A binder for this site has two kinds of chemistry to satisfy: a loop crowded with acidic side chains and, beside it, a helix and strand surface where hydrophobic residues lie among polar ones. Covering the greasy parts is favorable, but burying a charge without a partner is costly. The target is a DUF6894 family protein from an unclassified Methylobacterium, possibly one domain of it, and the binder is an antibody Fv.

Target sequence: MPLYFFDVYDGIMQLDEEGTECADLQAARLVAKQLLPNIARDELSQSADSHIYAVVVSDADHCPVYTVSLTVIGLWIIR

Starting design: VH: EVQLVESGGGLVQPGGSLRLSCAASGFSLIVYYIHWVRQSPGKGLEWVARINDVLGKIRYADSVKGRFTISADTSKNTAYLQMNSLRAEDTAIYYCSRRWITPRSPLDYWGQGTLVTVSS VL: DIQMTQSPILLSASVGDRVTITCRASQDISSDLAWYQQRTNGSPRLLIYSASTLQSGVPSRFSGSRSGTDFTLTISSLQPEDEADYYCQQNYSTYLTFGAGTKVEIK

The two are predicted to dock like this:
Amino acid sequence: MPLYFFDVYDGIMQLDEEGTECADLQAARLVAKQLLPNIARDELSQSADSHIYAVVVSDADHCPVYTVSLTVIGLWIIR
Amino acid sequence: EVQLVESGGGLVQPGGSLRLSCAASGFSLIVYYIHWVRQSPGKGLEWVARINDVLGKIRYADSVKGRFTISADTSKNTAYLQMNSLRAEDTAIYYCSRRWITPRSPLDYWGQGTLVTVSS
Amino acid sequence: DIQMTQSPILLSASVGDRVTITCRASQDISSDLAWYQQRTNGSPRLLIYSASTLQSGVPSRFSGSRSGTDFTLTISSLQPEDEADYYCQQNYSTYLTFGAGTKVEIK
Repeated sequence: MPLYFFDVYDGIMQLDEEGTECADLQAARLVAKQLLPNIARDELSQSADSHIYAVVVSDADHCPVYTVSLTVIGLWIIR
Repeated sequence: EVQLVESGGGLVQPGGSLRLSCAASGFSLIVYYIHWVRQSPGKGLEWVARINDVLGKIRYADSVKGRFTISADTSKNTAYLQMNSLRAEDTAIYYCSRRWITPRSPLDYWGQGTLVTVSS
Repeated sequence: DIQMTQSPILLSASVGDRVTITCRASQDISSDLAWYQQRTNGSPRLLIYSASTLQSGVPSRFSGSRSGTDFTLTISSLQPEDEADYYCQQNYSTYLTFGAGTKVEIK
């Protein structure tokens, strides 16, 4: 099975040095989409009003092939 | 609140088997590794195994490879350690602990431990 | 395997003393070292990670430093509740290893 790398971005890129075997890019895409909401949920305790979370999927040559992100924007509703 | 609760320890004869459970709450196993670390008077703290089920990343210490099997059920937020062919030197308190999914993150929460005694 | 040599094995000190525990790695591990506290009948508790970063909720009297492959845990003013065993652990490798531990006793 092909090897894919799942880097986590939270203002700083945290590189996946081991990689994970996935059947194909669609399988790797689904893994990334499963990780992202759970990363955001665990990180929201920091109370940041503006933040981006991302997972970047790279192939065996370390070339990025897919990314998914969530953006948090907190705004006071005061005129 | 983050909690890890180990269970399944007990007294077993050499060559026997036990299955340990690590029930997690307050966080999802999806974005953490679960590690098993054991503690004995003779060897102190000794890392045993780790898993992240979503990424399919499993590792064993050489001392347990082939005898122990780590697994996880993310739908129950629980990890397991199946211990077969137990030896006297496997006698220890077994802790489960978590670390964040990124490389080189620390073991930031530990359970209370469960005692495994392997004795005739 | 990366060996972690921890010293001293036993340290006896008075409340208010500055306490220093050292840990040496058998090879370069960058700053990928953590310190844990374990009180009698307790589980390990993370104090310091990445050699010098204080874990949330840990008192500021604890600090860590690195010089090459030598790592130091310092308690600036020892408190009665700091009586415990202390362990270093490298997480540079996916095969984690721990130091043998240091017992800190209050005189």

Binder residues are marked HC (heavy chain) or LC (light chain), and unmarked residues belong to the target. Numbering runs sequentially along each chain rather than following an antibody scheme. Nothing here is measured: the structures are predicted, and every effect on binding is a computer model's judgment of the interface.

## Mutant 1

In CDR-H1, HC Phe27 grazes the target's Asp42 and HC Tyr32 hydrogen-bonds to it, while HC Val54 in CDR-H2 rests against Gln34. What does HC p.Phe27His + p.Tyr32Gly + p.Val54Tyr do?

Result: The mutant underperforms in silico, so the starting sequence remains the working design. No reliable bound arrangement emerges. Glycine cannot supply the tyrosine's hydrogen bond, and a ring at HC 54 may crowd the helix, but these effects cannot be separated.

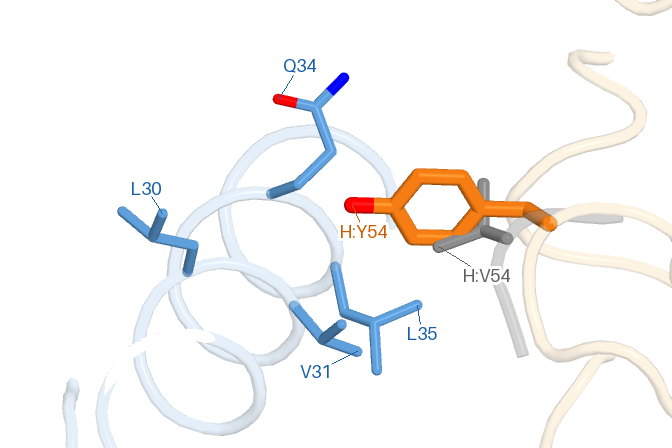
HC p.Val54Tyr near Val31, Gln34 and Leu35, with the old side chain gray, the new one orange and target residues blue. Each close-up shows one of several predicted models, with close polar atoms joined by dashes; the text goes by what most predictions agree on, which may be fewer bonds.

## Mutant 2

Neither HC Arg99 in CDR-H3 nor LC Asp32 in CDR-L1 touches the target consistently. How does HC p.Arg99Gln + LC p.Asp32Tyr fare?

Result: It outperforms in silico and becomes the working design. The new residues make no lasting target contact either, and HC Lys57 loses its salt bridge to Glu18, so the contacts do not explain the gain. An indirect effect on loop shape is possible.

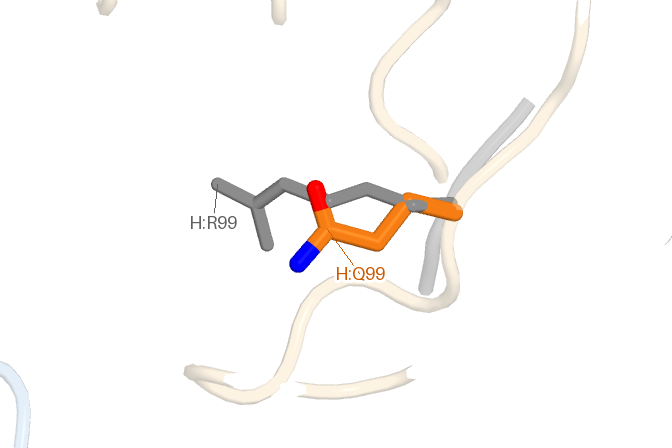
HC p.Arg99Gln, with no target residue near enough to draw.

## Mutant 3

HC Leu55 in CDR-H2 lies against Phe6 and makes a backbone hydrogen bond to Thr20. HC Thr102 in CDR-H3 contacts Val8 and Gln14. What follows from HC p.Leu55Met + p.Thr102His?

Result: The pair underperforms the working design by a wide margin in silico and is dropped. HC Met55 keeps the backbone bond but trades Phe6 for Leu35. HC His102 retains the threonine's partners, while HC Trp100 loses its contact with Asp42. Leaving Phe6 may be costly, although the histidine could share the blame.

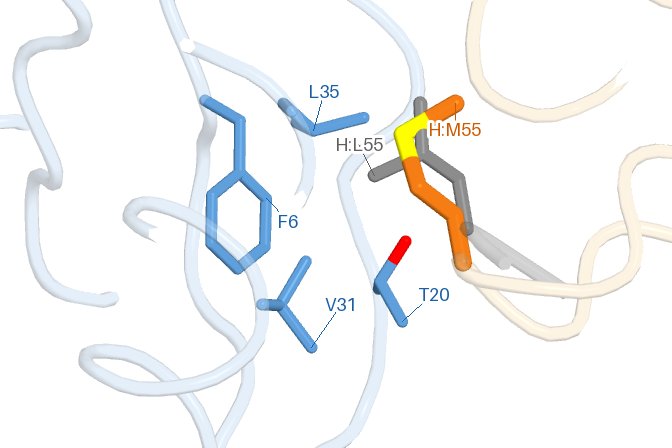
HC p.Leu55Met among Phe6, Thr20, Val31 and Leu35.

## Mutant 4

HC Leu55 engages Phe6 and Thr20, and nearby HC Arg59 forms a salt bridge with Glu18. How does HC p.Leu55Val + p.Arg59Ser compare?

Result: In silico it underperforms badly, and neither mutation is kept. The model cannot place the binder with confidence. Valine may be too short to reach Phe6, and serine offers the acidic loop no positive charge.

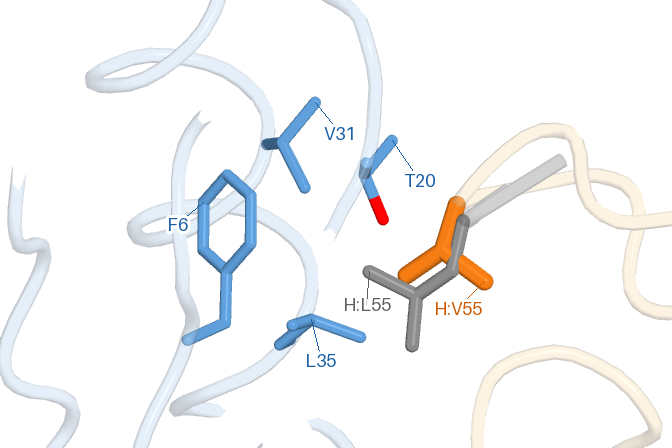
HC p.Leu55Val beside Phe6, Thr20, Val31 and Leu35.

## Mutant 5

HC Ser28 in CDR-H1 brushes Asn38, Arg41 and Asp42, and HC Val54 meets Gln34. HC Lys57 in CDR-H2 pairs with Asp16 and leans on Glu18. What is the effect of HC p.Ser28Thr + p.Val54Ile + p.Lys57Ser?

Result: The working design stays, as this mutant greatly underperforms in silico and yields no dependable complex. Removing the charge opposite Asp16 is a plausible cause, though the added bulk at the other positions may also matter.

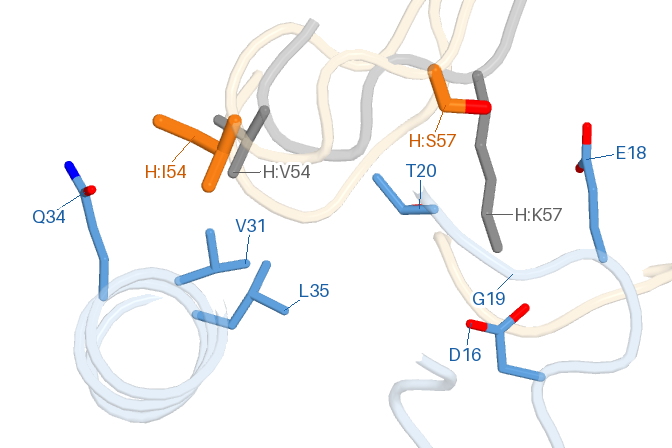
HC p.Lys57Ser + p.Val54Ile, with Asp16, Glu18, Gln34 and Leu35.

## Mutant 6

HC Lys57 contacts Asp16 and Glu18. In CDR-H3, HC Ile101 just reaches Leu35, and HC Thr102 sits against Val8 and Gln14. What happens with HC p.Lys57Arg + p.Ile101Leu + p.Thr102Lys?

Result: This combination outperforms in silico, and all three mutations enter the working design. HC Arg57 keeps the lysine's contacts, settles against Gly19, and hydrogen-bonds to the Gly19 backbone and to Thr20. HC Lys102 gives up Val8, stays on Gln14 and forms salt bridges with Asp10 and Glu43. HC Leu101 still only skims Leu35.

Elsewhere, HC Ser28 gains a hydrogen bond to Asn38, and HC Ile30 picks up contacts with Gln34 and Leu35. Arginine's broad, donor-rich guanidinium group probably suits the oxygen-rich loop, but its contribution is not isolated.

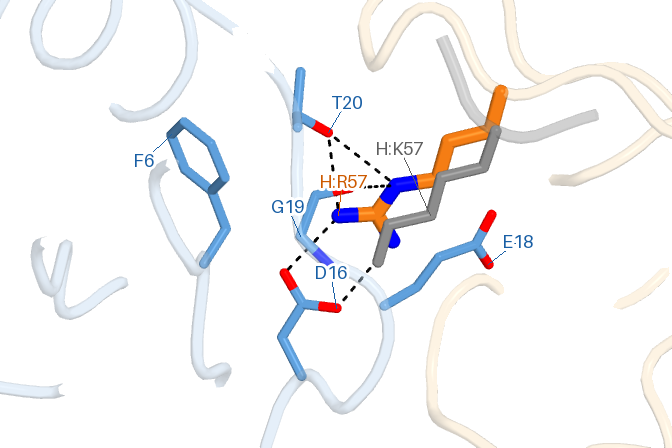
HC p.Lys57Arg alongside Asp16, Glu18, Gly19 and Thr20.

## Mutant 7

HC Ser28 hydrogen-bonds to Asn38, and HC Ile30 spans Gln34, Leu35 and Asn38 on the helix. HC Pro103 in CDR-H3 lightly touches Gln14 and Leu15. How does HC p.Ser28Thr + p.Ile30Gly + p.Pro103Asp perform?

Result: It underperforms in silico and is set aside. HC Thr28 shifts to Arg41 and Asp42, while HC Gly30 hardly reaches the helix. HC Val31 loses Leu35, HC Trp100 loses Ile39, and HC Asp103 lands against Glu17. Thinner hydrophobic packing and repulsion between the acids could both contribute.

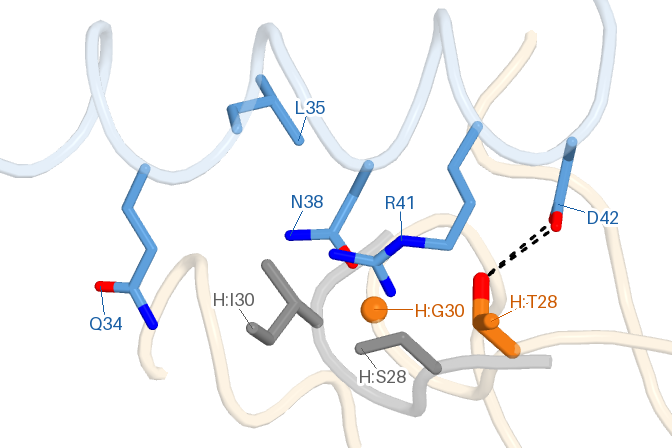
HC p.Ser28Thr + p.Ile30Gly facing Gln34, Leu35, Asn38, Arg41 and Asp42.

## Mutant 8

HC Tyr32 now only grazes Asp42, while HC Leu55 still meets Phe6 and Thr20. What comes of HC p.Tyr32Arg + p.Leu55Asp?

Result: The mutant underperforms severely in silico, leaving the working design unchanged. Its placement on the target is uncertain. A carboxylate would probably be poorly accommodated beside the Phe6 ring, though the arginine's effect is unknown.

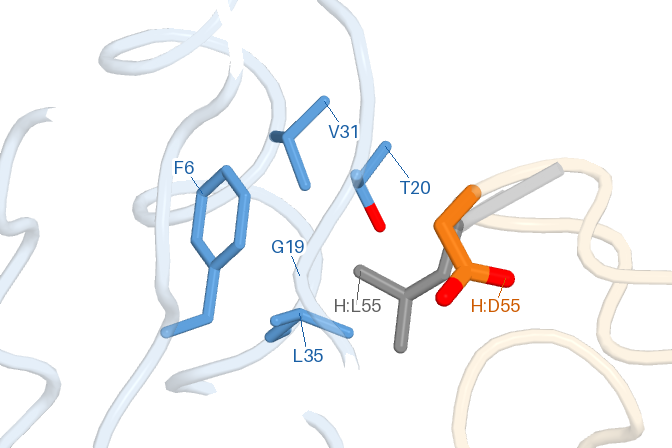
HC p.Leu55Asp laid onto the earlier design's pose, near Phe6, Thr20, Val31 and Leu35.

## Mutant 9

HC Leu101 skims Leu35, and HC Lys102 pairs with Asp10 and Glu43 while touching Gln14. Further along CDR-H3, HC Arg104 forms a salt bridge with Glu17. Where does HC p.Leu101Ile + p.Lys102Thr + p.Arg104His lead?

Result: It outperforms the working design in silico and replaces it. HC Ile101 lightly touches Val8 and Leu35, and HC Thr102 fits against Val8 and Gln14, hydrogen-bonding to the latter. HC His104 lies against Glu17 and hydrogen-bonds to it, and HC Pro103 gains contact with Leu15.

A closer fit may outweigh the lost salt bridges. Because two mutations restore starting residues, HC Leu101 and HC Lys102 appear dispensable, at least with histidine at HC 104.

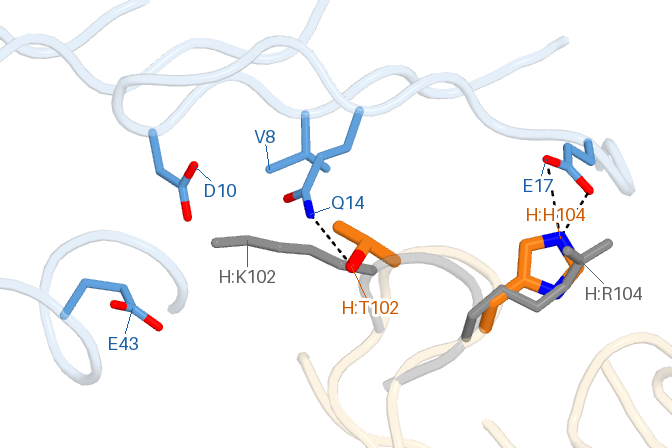
HC p.Lys102Thr + p.Arg104His with Val8, Asp10, Gln14, Glu17 and Glu43.

## Mutant 10

HC Ile30 covers Gln34, Leu35 and Asn38, and HC Val54 also touches Gln34. What does HC p.Ile30Asp + p.Val54Ile change?

Result: In silico the pair underperforms, so it is not carried forward. HC Asp30 contacts and hydrogen-bonds to Asn38 but leaves Gln34 and Leu35. HC Ile54 reaches both of those residues, which apparently does not make up for the hydrophobic cover lost at HC 30.

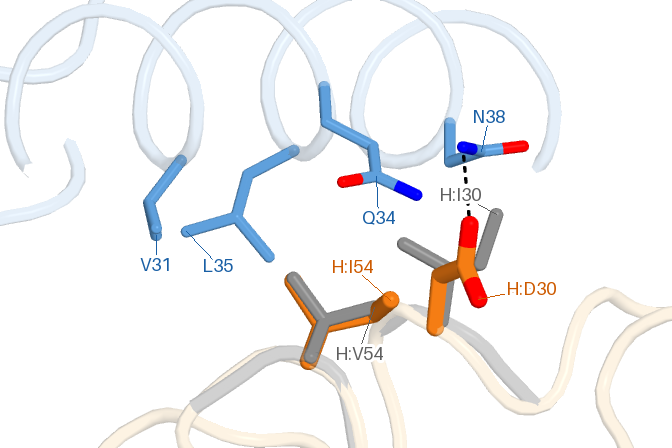
HC p.Ile30Asp + p.Val54Ile beside Val31, Gln34, Leu35 and Asn38.

## Mutant 11

HC Tyr33 in CDR-H1 brushes Glu18. In CDR-H3, HC Trp100 rests on Ile39, and HC Ile101 makes marginal contact with Val8 and Leu35. How does HC p.Tyr33His + p.Trp100Asn + p.Ile101Tyr fare?

Result: This mutant underperforms heavily in silico and is discarded. HC His33 and HC Asn100 find no steady partner, although HC Tyr101 contacts Val8 and Ile39. HC Leu55 moves from Phe6 to Leu35, HC Arg57 gains a salt bridge to Glu18 but stops packing against Gly19, and HC His104 no longer lies against Glu17. Losing the large indole may unsettle the wider interface, as might adding the tyrosine.

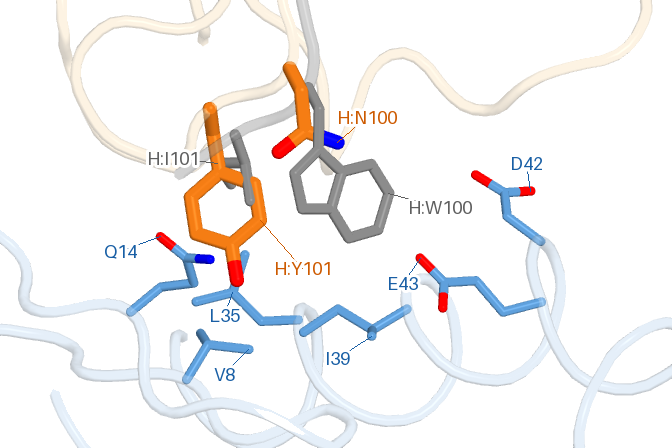
HC p.Trp100Asn + p.Ile101Tyr near Val8, Leu35, Ile39 and Asp42.

## Mutant 12

HC Ser28 touches and hydrogen-bonds to Asn38, and HC Ile30 lies across Gln34, Leu35 and Asn38. What happens with HC p.Ser28Thr + p.Ile30Gly?

Result: The working design stands, since the pair underperforms it by a large margin in silico. HC Thr28 hydrogen-bonds to Arg41 and Asp42, HC Gly30 only grazes Leu35, and HC Val31 loses that leucine, although HC Val54 and HC Leu55 gain it. As in mutant 7, new polar contacts seem a poor exchange for the isoleucine's packing.

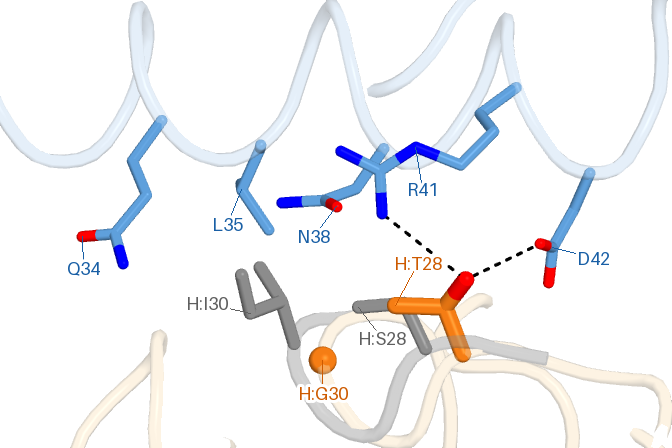
HC p.Ser28Thr + p.Ile30Gly with Gln34, Leu35, Asn38, Arg41 and Asp42.

## Mutant 13

HC Arg57 engages Asp16, Glu18, Gly19 and Thr20. HC Thr102 contacts Val8 and hydrogen-bonds to Gln14, and LC Thr94 in CDR-L3 just reaches Glu18. What is the effect of HC p.Arg57Leu + HC p.Thr102Val + LC p.Thr94Asn?

Result: It underperforms sharply in silico and is dropped, with no trustworthy complex to inspect. Leucine and valine cannot reproduce the polar side-chain bonds of the residues they replace, which may account for the decline.

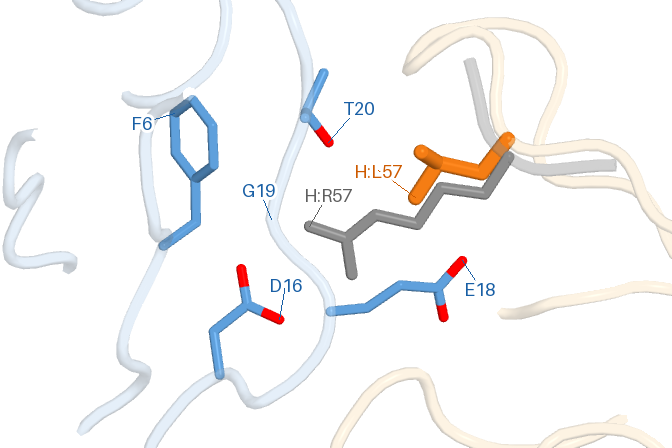
HC p.Arg57Leu laid onto the earlier design's pose, beside Asp16, Glu18, Gly19 and Thr20.

## Mutant 14

Along the acidic loop, HC Arg57 pairs with Asp16 and hydrogen-bonds to Gly19 and Thr20, while HC His104 hydrogen-bonds to Glu17. How does HC p.Arg57Tyr + p.His104Asn compare?

Result: Neither mutation is kept, because the pair greatly underperforms in silico. The binding geometry is unresolved. Both replacements can form hydrogen bonds, which suggests that polarity alone is not enough and that charge or shape also matters here.

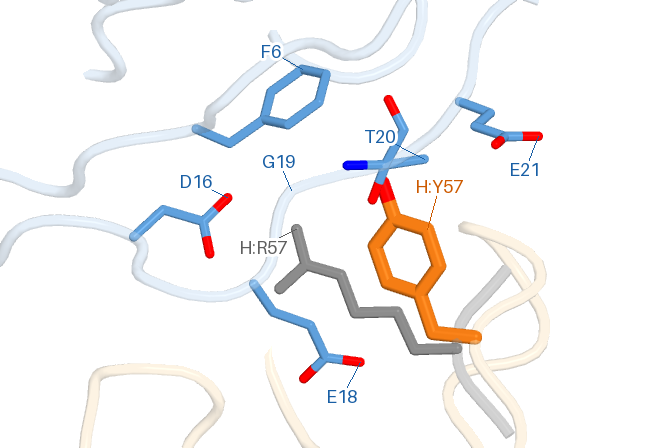
HC p.Arg57Tyr laid onto the earlier design's pose, near Asp16, Glu18, Gly19, Thr20 and Glu21.

## Mutant 15

HC Phe27 brushes Arg41 and Asp42, and HC Val54 sits against Gln34. What follows from HC p.Phe27Asn + p.Val54Arg?

Result: The mutant underperforms in silico and is not adopted. HC Asn27 keeps the same faint contacts. HC Arg54 stays against Gln34 and adds a hydrogen bond to it, but HC Ile30 loses that residue. The long arginine may be competing with the isoleucine for the same stretch of helix.

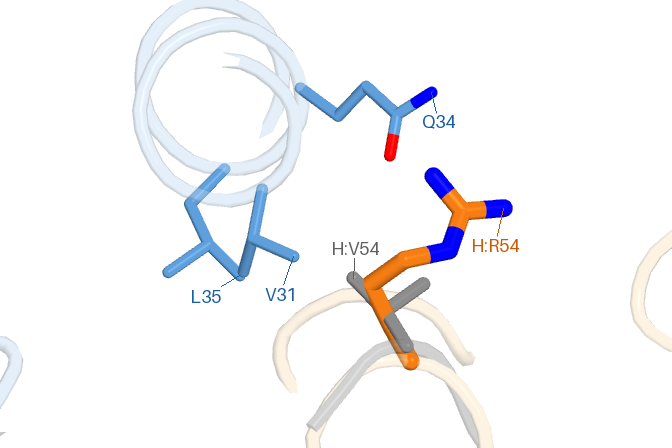
HC p.Val54Arg next to Val31, Gln34 and Leu35.

## What the target asks of a binder

The best design overall is mutant 9, which far outperforms the start in silico. It carries HC p.Lys57Arg + HC p.Arg99Gln + HC p.Arg104His + LC p.Asp32Tyr, and its interface is predicted with confidence.

Final design: VH: EVQLVESGGGLVQPGGSLRLSCAASGFSLIVYYIHWVRQSPGKGLEWVARINDVLGRIRYADSVKGRFTISADTSKNTAYLQMNSLRAEDTAIYYCSRQWITPHSPLDYWGQGTLVTVSS VL: DIQMTQSPILLSASVGDRVTITCRASQDISSYLAWYQQRTNGSPRLLIYSASTLQSGVPSRFSGSRSGTDFTLTISSLQPEDEADYYCQQNYSTYLTFGAGTKVEIK

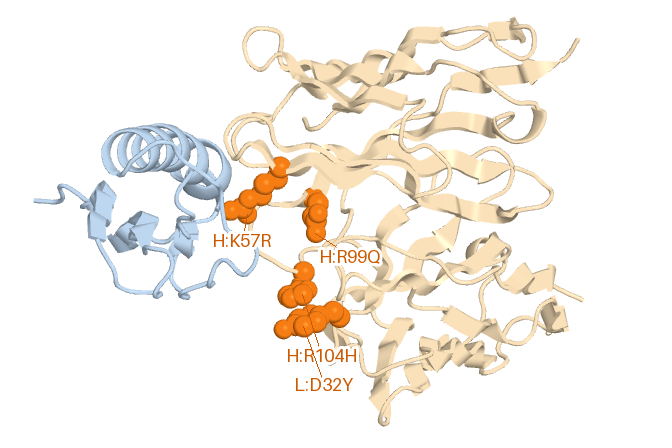
The final complex, with the target pale blue, the binder pale orange and side chains that differ from the start as orange spheres.

The heavy chain carries the modelled interface. Since every mutant combines mutations, preferences at single positions are inferences.

At the acidic loop, the predictions favor well-placed cations and hydrogen-bond donors: HC Arg57 for Asp16, Gly19 and Thr20, HC Arg50 and HC Arg59 for Glu18, and HC His104 for Glu17. More salt bridges are not automatically better, as compact HC Thr102 against Val8 and Gln14 suggests.

On the helix and strand, they favor hydrophobic side chains that fit closely: HC Ile30 and HC Val31 over Leu35, small HC Val54 at Gln34, HC Leu55 on Phe6 and bulky HC Trp100 on Ile39. HC Ser28 adds a hydrogen bond to Asn38, and HC Pro103 covers Leu15 in the loop.

The predictions disfavor combinations that remove the positive charge at HC 57 or HC 59, put glycine or aspartate at HC 30, enlarge HC 54, replace HC Leu55 or HC Trp100, or set an acid beside Glu17.